The binder covered a largely hydrophobic surface of the bacterial HTH-type transcriptional regulator PuuR, running from a pocket between helices across to a group of strands edged with glutamates.

Target sequence: MENLNLIIGNKLKYIRSKRNLSLDELSKLTGVSKAMLGQIERGQSNPTVSTLWKIATGLKVSFSVFIDESNDELNIINQEDIIPIIEENSKMRLYPIFPFDISKGFEIFTIELESGCIHPSTPHNDEVEEYILVTQGEIEMIIDNKSFRLKKGNSLNFKANKLHTYKNISDSIAIFQNIILYKK

Starting minibinder, 71 residues: MSRRELERYSKREVRSILYDSVMMIRYAAYFGDPEMARKIEEAQRLLQEAWRADPEEALRKLEEVRRLLGA

The predicted pose of the binder on its target:
């Protein structure tokens, strides 16, 4: 992200101002020097992971608060900007397109399965449902020992408290969206 | 609180920490440091393992991710 220094600095200044904290008070809360905090707020310094972690911990906010974009604007999410979770000897990539947010109660992944990939999944509790929407290629879902073949344009909904396995039985890459809904 | 409710909260907390861990790796990778690249590769492996692990094991792996990245 080209303007990451400014994003971090703006967010830090916003939080500090909202909580009516001086830079000196922020320095005491975080253990980061007043000079360094000032540089960060002005976008003049790239804090290390350690420094940013100290700031987040002292303010009791999550690390991601400082690097997420503003929520007031509509933003296109580009998969190319997301570092995937890699599984199954690099045959499976999970892109958290809409990561879990406790206030929303769901998360959405784009999942890429290379040819021949087999991924058994850990069952969730009774309050979790999954939706599969295939956008490219073909997959086989094995749910409770029953097989379901899904091609592009096919969708399936199931309760995630059952053992389930994703398979790419075709000779090309398969891509699907996986929505995980956490009910109360 | 029931055991199921406690397990649900633990799972949600693990997923939130997973997201933070993904964002930490993204932030660390932004600088293109070759030494950090090796740590990122190991951190990604730990994320893969944490995704499939029970909540307690997942938290241990995610703590190691933070340690690798200097948090």
């Amino acid at each position: 992200m080209e303007n990451l220094n400014l994003i971090i600095g703006n967010k830090l200044k916003y939080i500090r101002s909202k909580r009516n904290l001086s830079l000196d008070e922020l320095s005491k809360l975080t253990g980061v020097s007043k000079a360094m905090l000032g540089q960060i707020e002005r976008g003049q310094s790239n804090p290390t992971v350690s420094t940013l972690w100290k700031i987040a911990t002292g303010l009791k906010v999550s690390f991601s608060v400082f690097i997420d974009e503003s929520n007031d604007e509509l933003n296109i999410i580009n998969q190319e900007d997301i570092i995937p979770i890699i599984e199954e000897n690099s045959k499976m990539r999970l892109y958290p397109i809409f990561p879990f947010d406790i206030s929303k109660g769901f998360e959405i992944f784009t999942i890429e399965l290379e040819s021949g990939c087999i991924h058994p999944s850990t069952p969730h509790n009774d309050e979790v449902e999954e939706y599969i929407l295939v956008t490219q290629g073909e997959i086989e879902m094995i749910i409770d020992n029953k097989s379901f073949r899904l091609k592009k344009g096919n969708s399936l909904n199931f309760k995630a408290n059952k053992l389930h396995t994703y398979k790419n039985i075709s000779d090309s890459i398969a891509i699907f969206q996986n929505i995980i809904l956490y009910k109360k | 609180m029931s055991r199921r409710e406690l397990e649900r909260y633990s799972k949600r907390e693990v997923r939130s920490i997973l997201y933070d861990s993904v964002m930490m790796i993204r932030y660390a990778a932004y600088f293109g440091d070759p030494e950090m690249a090796r740590k990122i590769e190991e951190a990604q492996r730990l994320l893969q393992e944490a995704w499939r692990a029970d909540p307690e094991e997942a938290l241990r792996k995610l703590e190691e991710v933070r340690r690798l990245l200097g948090a």

The binder's first helix made most of the contacts. Its Tyr27 sat in the pocket, Met24 lay against target Trp53 and Phe63, and Asp20 hydrogen-bonded to target Ser64. The second helix met the strand carrying target Ile85, while the binder's tail rested on target Trp53. All structures and binding outcomes here were computed, not measured.

## Trial 1: Y27I

In this binder, Y27I had no appreciable effect on predicted binding. Isoleucine kept the contacts with target Val49, Leu52, Phe63 and Ile67, but gave up Leu4, Ile8 and the hydrogen bond to the Pro47 backbone. The remaining hydrophobic packing, with new contacts from binder Met23 and Phe31, apparently sufficed. The starting design remained the current lead.

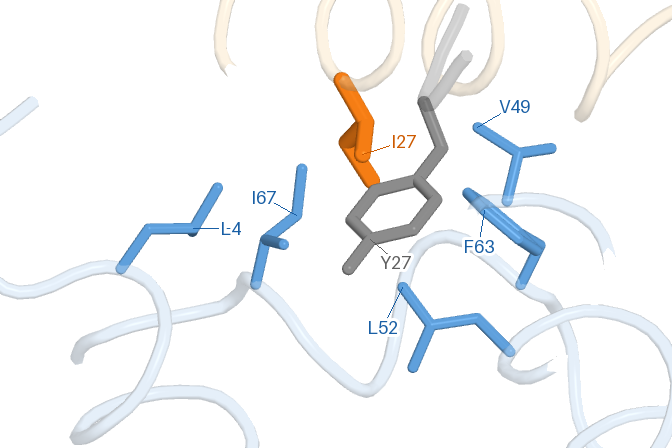
Y27I, with the old binder superposed on the new pose, the old side chain gray, the new one orange, and target Leu4, Val49, Leu52, Phe63 and Ile67 blue. Only one of the repeated predictions is pictured each time, with dashes for its possible hydrogen bonds; the text follows the consensus of the predictions, so the two can differ.

## Trial 2: Q48S

With Q48S, the complex was expected to form about as readily as before. On the second helix, Gln48 had lain against target Ile85 and Ile86; serine instead hydrogen-bonded to the Ile86 backbone and to Glu87. Packing seems to have been traded evenly for polar contacts, and the swap was not kept.

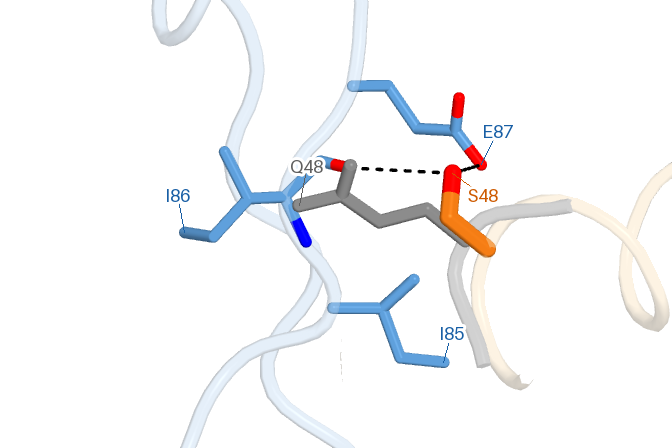
Q48S beside target Ile85, Ile86 and Glu87.

## Trial 3: Y30I and L47F

Y30I with L47F yielded a binder predicted to grip about as firmly as the current lead. On the first helix, Ile30 still touched target Met1 but lost the tyrosine's backbone hydrogen bond there and its contact with target Leu4. On the second, Phe47 settled against target Ile85, which leucine had only grazed. Loss and gain may have cancelled; neither swap was retained.

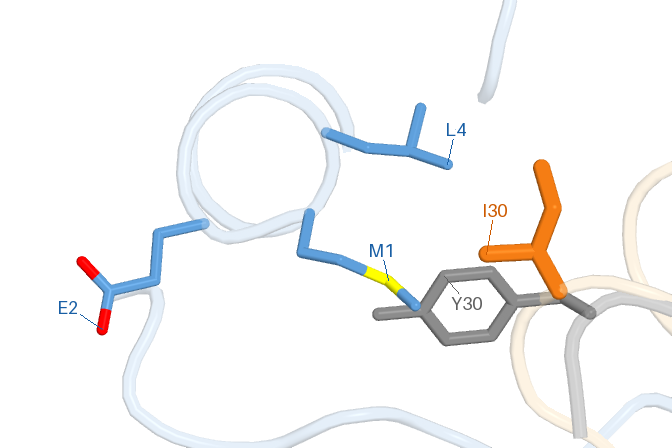
Y30I near target Met1, Glu2 and Leu4.

## Trial 4: R8E

Introducing R8E brought an improvement in modelled binding. Early in the first helix, Arg8 had merely brushed target Asn125, Glu127 and Lys183, whereas glutamate accepted a hydrogen bond from the Asn125 backbone. The pose also shifted, bringing binder Arg15 against target Ile85 and Phe109 while breaking its hydrogen bond to target Tyr182. The benefit may therefore reflect the reseating as well as the new bond. This variant became the current lead.

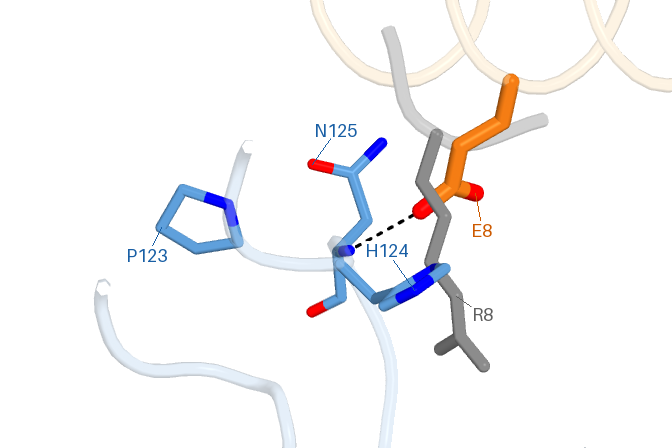
R8E by target Pro123, His124 and Asn125, with the old binder overlaid on the new pose.

## Trial 5: M23G

Added to the current lead, M23G greatly improved predicted binding. Met23, in the first helix, had pressed against target Phe63 and Ile67, and glycine hardly reached them. Meanwhile binder Tyr19 gained target Ser62 and the binder's Gly70 backbone regained a hydrogen bond to target Ser50, although binder Arg26 lost a salt bridge to target Asp81.

Glycine usually costs both packing and helix stability, and these contacts do not readily explain so large a gain. Perhaps removing bulk let the helix sit more comfortably. M23G was carried forward.

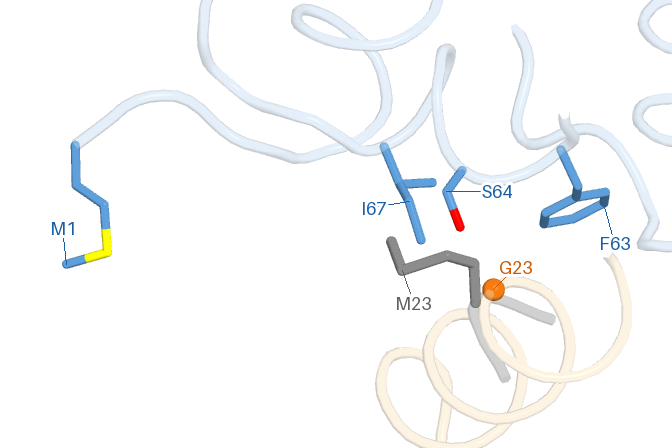
M23G facing target Phe63, Ser64 and Ile67.

## Trial 6: Q44K

After Q44K, the complex was predicted to form less readily. Both glutamine and lysine at this second-helix position touched target Ile83, but binder Leu18 lost its hold on that residue. A charge may be unwelcome beside this hydrophobic patch, and new contacts with target Pro123 and His124 evidently did not compensate. The binder kept Gln44.

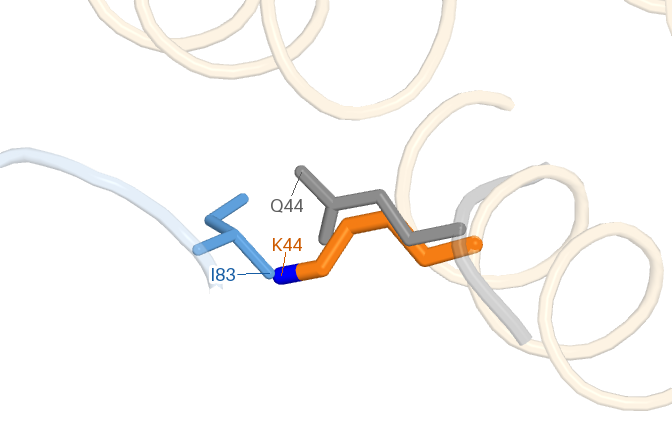
Q44K next to target Ile83.

## Trial 7: Y30R and W51L

Y30R with W51L gave a binder with a far weaker modelled grip. Binder Arg30 touched target Leu4, as tyrosine had. On the second helix, Leu51 kept target Ile85 but lost the tryptophan's packing and hydrogen bond with target Glu87. Leucine has neither the indole's broad face nor its donor group, a plausible cost, though this trial alone could not separate the swaps. Both were dropped.

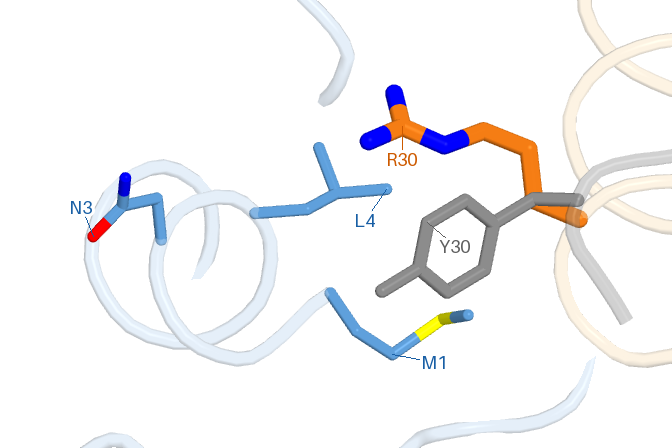
Y30R with target Met1, Asn3 and Leu4.

## Trial 8: R26S

Introducing R26S led to a decline in computed binding. From the first helix, the long arginine side chain had lain against target Ile67, which serine scarcely reached. Arginine's aliphatic stem was probably serving as hydrophobic cover. Binder Tyr30 regained its hydrogen bond to the target's Met1 backbone, but the current lead stood.

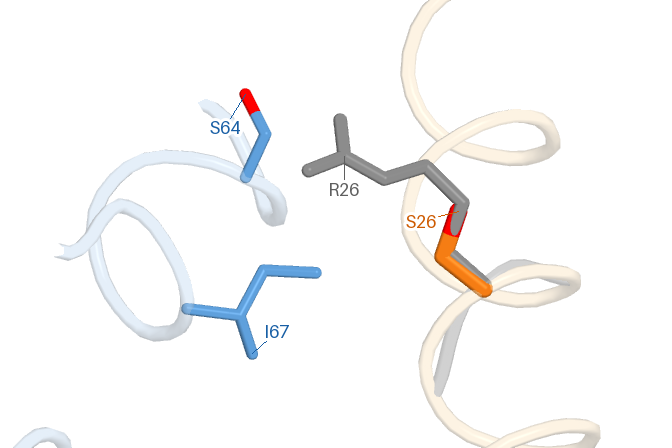
R26S near target Ser64 and Ile67.

## Trial 9: Y19R and Y30R

Placed together in the first helix, Y19R and Y30R impaired predicted binding. Binder Arg19 kept target Ile82 and Pro99, lost Ser62, and hydrogen-bonded to the backbones of Pro96 and Ile97. Binder Arg30 kept target Leu4 and added a salt bridge to Glu69. The contacts alone do not explain the decline, although burying flexible, charged groups can cost more than their bonds repay. Neither swap was kept.

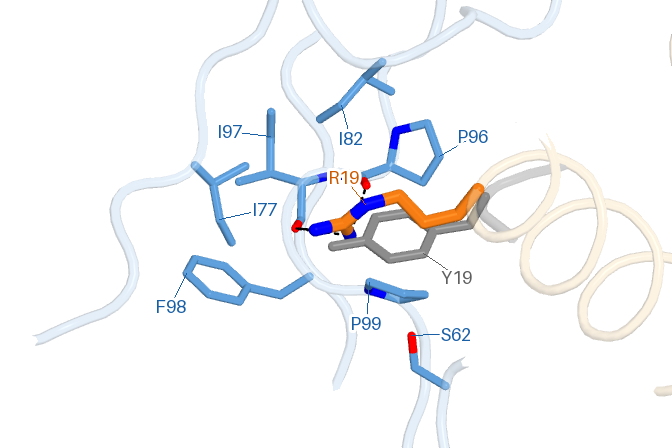
Y19R among target Ser62, Ile82, Pro96, Ile97 and Pro99.

## Trial 10: L18A and A71I

With L18A and A71I, the complex was expected to form far less readily. In the current lead, first-helix Leu18 covered target Ile83 and Ile85, and the terminal Ala71 touched target Trp53. The variant could not be placed reliably, so its contacts were unknown. Stripping hydrophobic cover from the strand could have been responsible, but so could the bulkier tail. The pair was discarded.

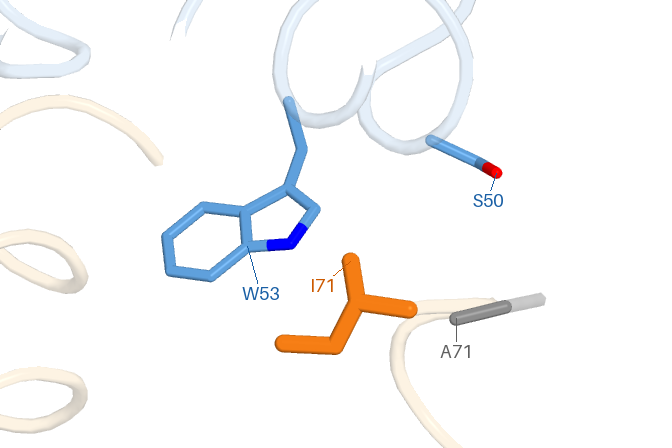
A71I with target Ser50 and Trp53.

## Trial 11: R15L

R15L produced a binder predicted to hold the target more firmly. On the first helix, Arg15 had touched target Phe109 and formed a salt bridge with Glu107. Leucine nestled against target Ile85 and Phe109, while binder Arg12, a turn away, took over the salt bridge. The hydrophobic patch thus seems to have gained a better partner without leaving the glutamate unpaired. R15L joined the current lead.

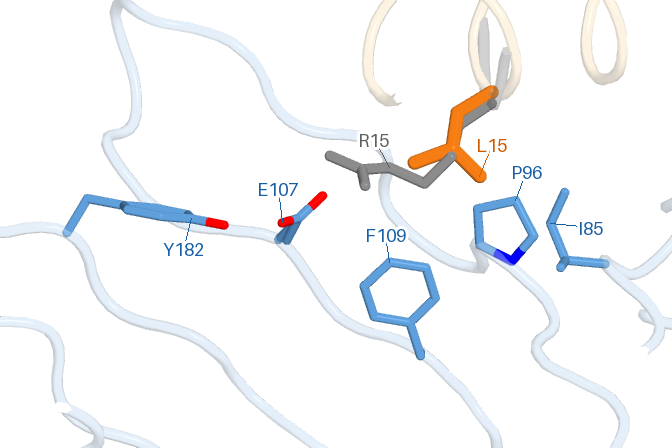
R15L among target Ile85, Glu107, Phe109 and Tyr182.

## Trial 12: L18R

Introducing L18R caused a steep decline in modelled binding. Arginine still lay against target Ile83 and Ile85, and even hydrogen-bonded to the backbones of Ile83 and Pro84. However, binder Arg12 lost its salt bridge to target Glu107, binder Val22 left target Ile83, and binder Tyr27 no longer packed against target Pro47. Accommodating a long, charged residue here probably disturbed the wider interface. Leucine stayed.

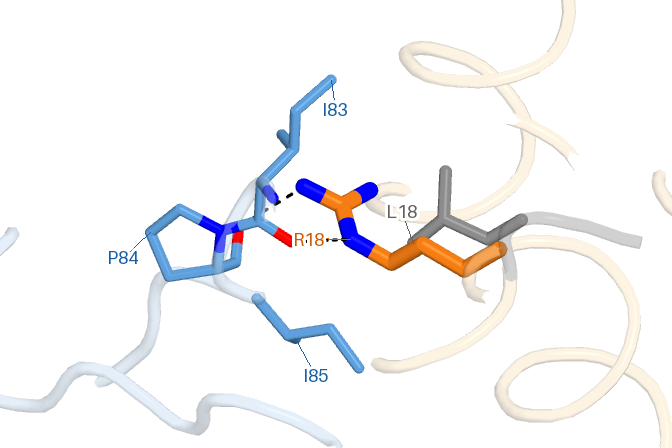
L18R against target Ile83, Pro84 and Ile85.

## Trial 13: Y30R

On its own, Y30R left predicted binding essentially unchanged. Arginine kept target Leu4 and exchanged the tyrosine's contacts with target Met1 for a salt bridge to Glu69, apparently an even trade. The swap was not adopted. Its neutrality pointed to W51L and Y19R as the likelier liabilities in trials 7 and 9, although the current lead had since acquired R15L.

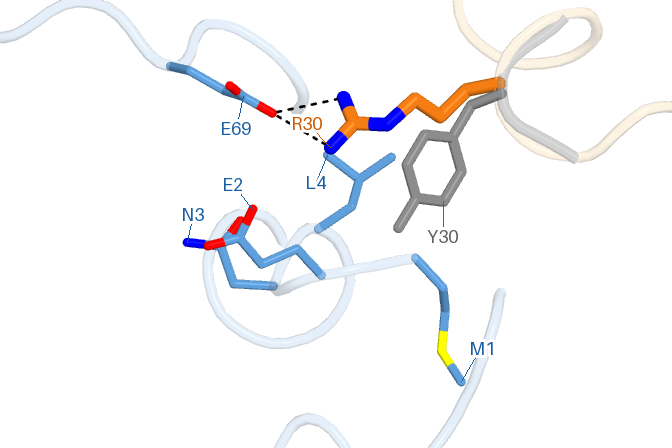
Y30R near target Met1, Leu4 and Glu69.

## Trial 14: F31L and A71V

With F31L and A71V, the complex was predicted to form more readily. At the end of the first helix, Leu31 kept target Asn46 but gave up the phenylalanine's contact with target Leu4. In the tail, Val71 reached target Lys54 as well as Trp53. Binder Gln48 stopped packing against target Ile86. Either a trimmer helix end or a larger hydrophobic tail could have helped; neither was tested alone, and both were carried forward.

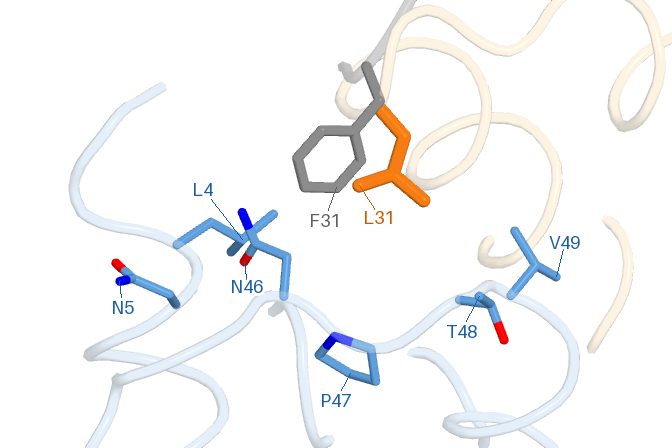
F31L beside target Leu4, Asn46, Pro47 and Val49.

## Trial 15: A28R

A28R yielded a binder expected to grip far less firmly than the current lead. Binder Ala28, next to the pocket-filling Tyr27, had only skimmed target Val49. No trustworthy pose emerged for the variant, so the cause was uncertain, but there may be no room for a large, charged side chain at the pocket's rim. Alanine was retained.

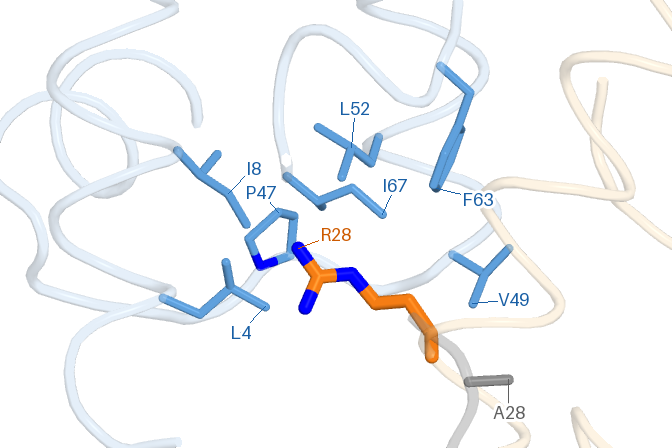
A28R superposed on the earlier design's pose, with target Pro47, Val49, Leu52 and Phe63.

## Trial 16: R12M and Q48Y

Introducing R12M with Q48Y brought a decline in predicted binding. Binder Arg12 had rested on target Phe100 and paired with Glu107, while binder Gln48 had hydrogen-bonded to the backbones of target Pro84 and Ile86. Neither replacement made a consistent contact, and binder Leu18 and Trp51 also lost some packing. The missing polar anchors probably mattered, though their shares could not be separated. The current lead was unchanged.

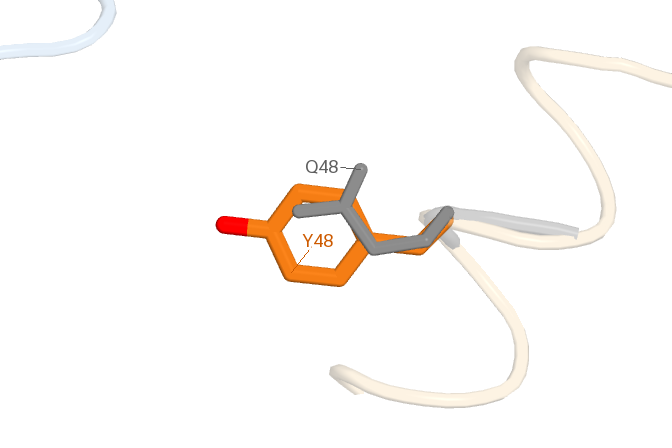
Q48Y, with the old binder overlaid on the new pose and no target residue near enough to draw.

## What this target wants from a binder

The best design was that of trial 14, carrying R8E, R15L, M23G, F31L and A71V. Its predicted binding was far better than the starting design's, and its interface was modelled with confidence.

Final sequence: MSRRELEEYSKREVLSILYDSVGMIRYAAYLGDPEMARKIEEAQRLLQEAWRADPEEALRKLEEVRRLLGV

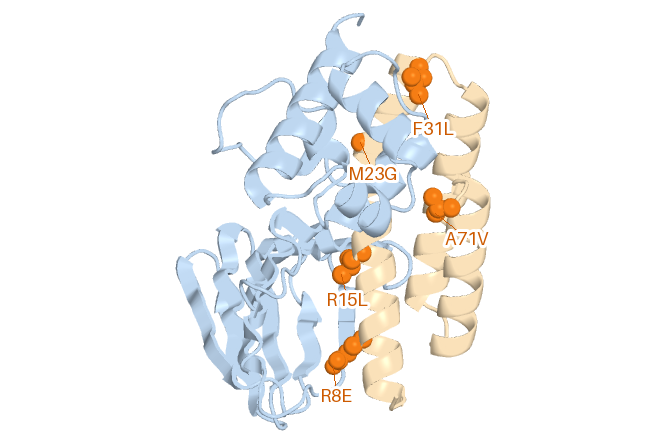
The final complex, with the target pale blue, the binder pale orange and the side chains that differ from the start as orange spheres.

The predictions favored hydrophobic cover over two patches. On the target's helices, binder Met24 and Tyr27 covered target Val49 and Phe63, with isoleucine an acceptable substitute for the tyrosine. Nearby on the binder, glycine was much preferred to methionine at 23, arginine to serine at 26, and probably tyrosine to arginine at 19. On the target's strands, leucines at binder positions 15 and 18, and probably the large ring of Trp51, suited the surface around target Ile83, Ile85 and Phe109.

Polar residues were favored around the edges, where binder Arg12 paired with target Glu107 and binder Gln48 bonded to the strand backbone, as serine also could. Glutamate was preferred to arginine at binder position 8, although its hydrogen bond did not persist in the final model. Binder Leu31 and Val71 were favored as a pair, and position 30 was tolerant.

The predictions argued against putting long, positively charged side chains at binder positions 18, 28 and 44, all beside hydrophobic target residues. They also cautioned against judging a swap by its added hydrogen bonds, which did not ensure better modelled binding when contacts elsewhere gave way.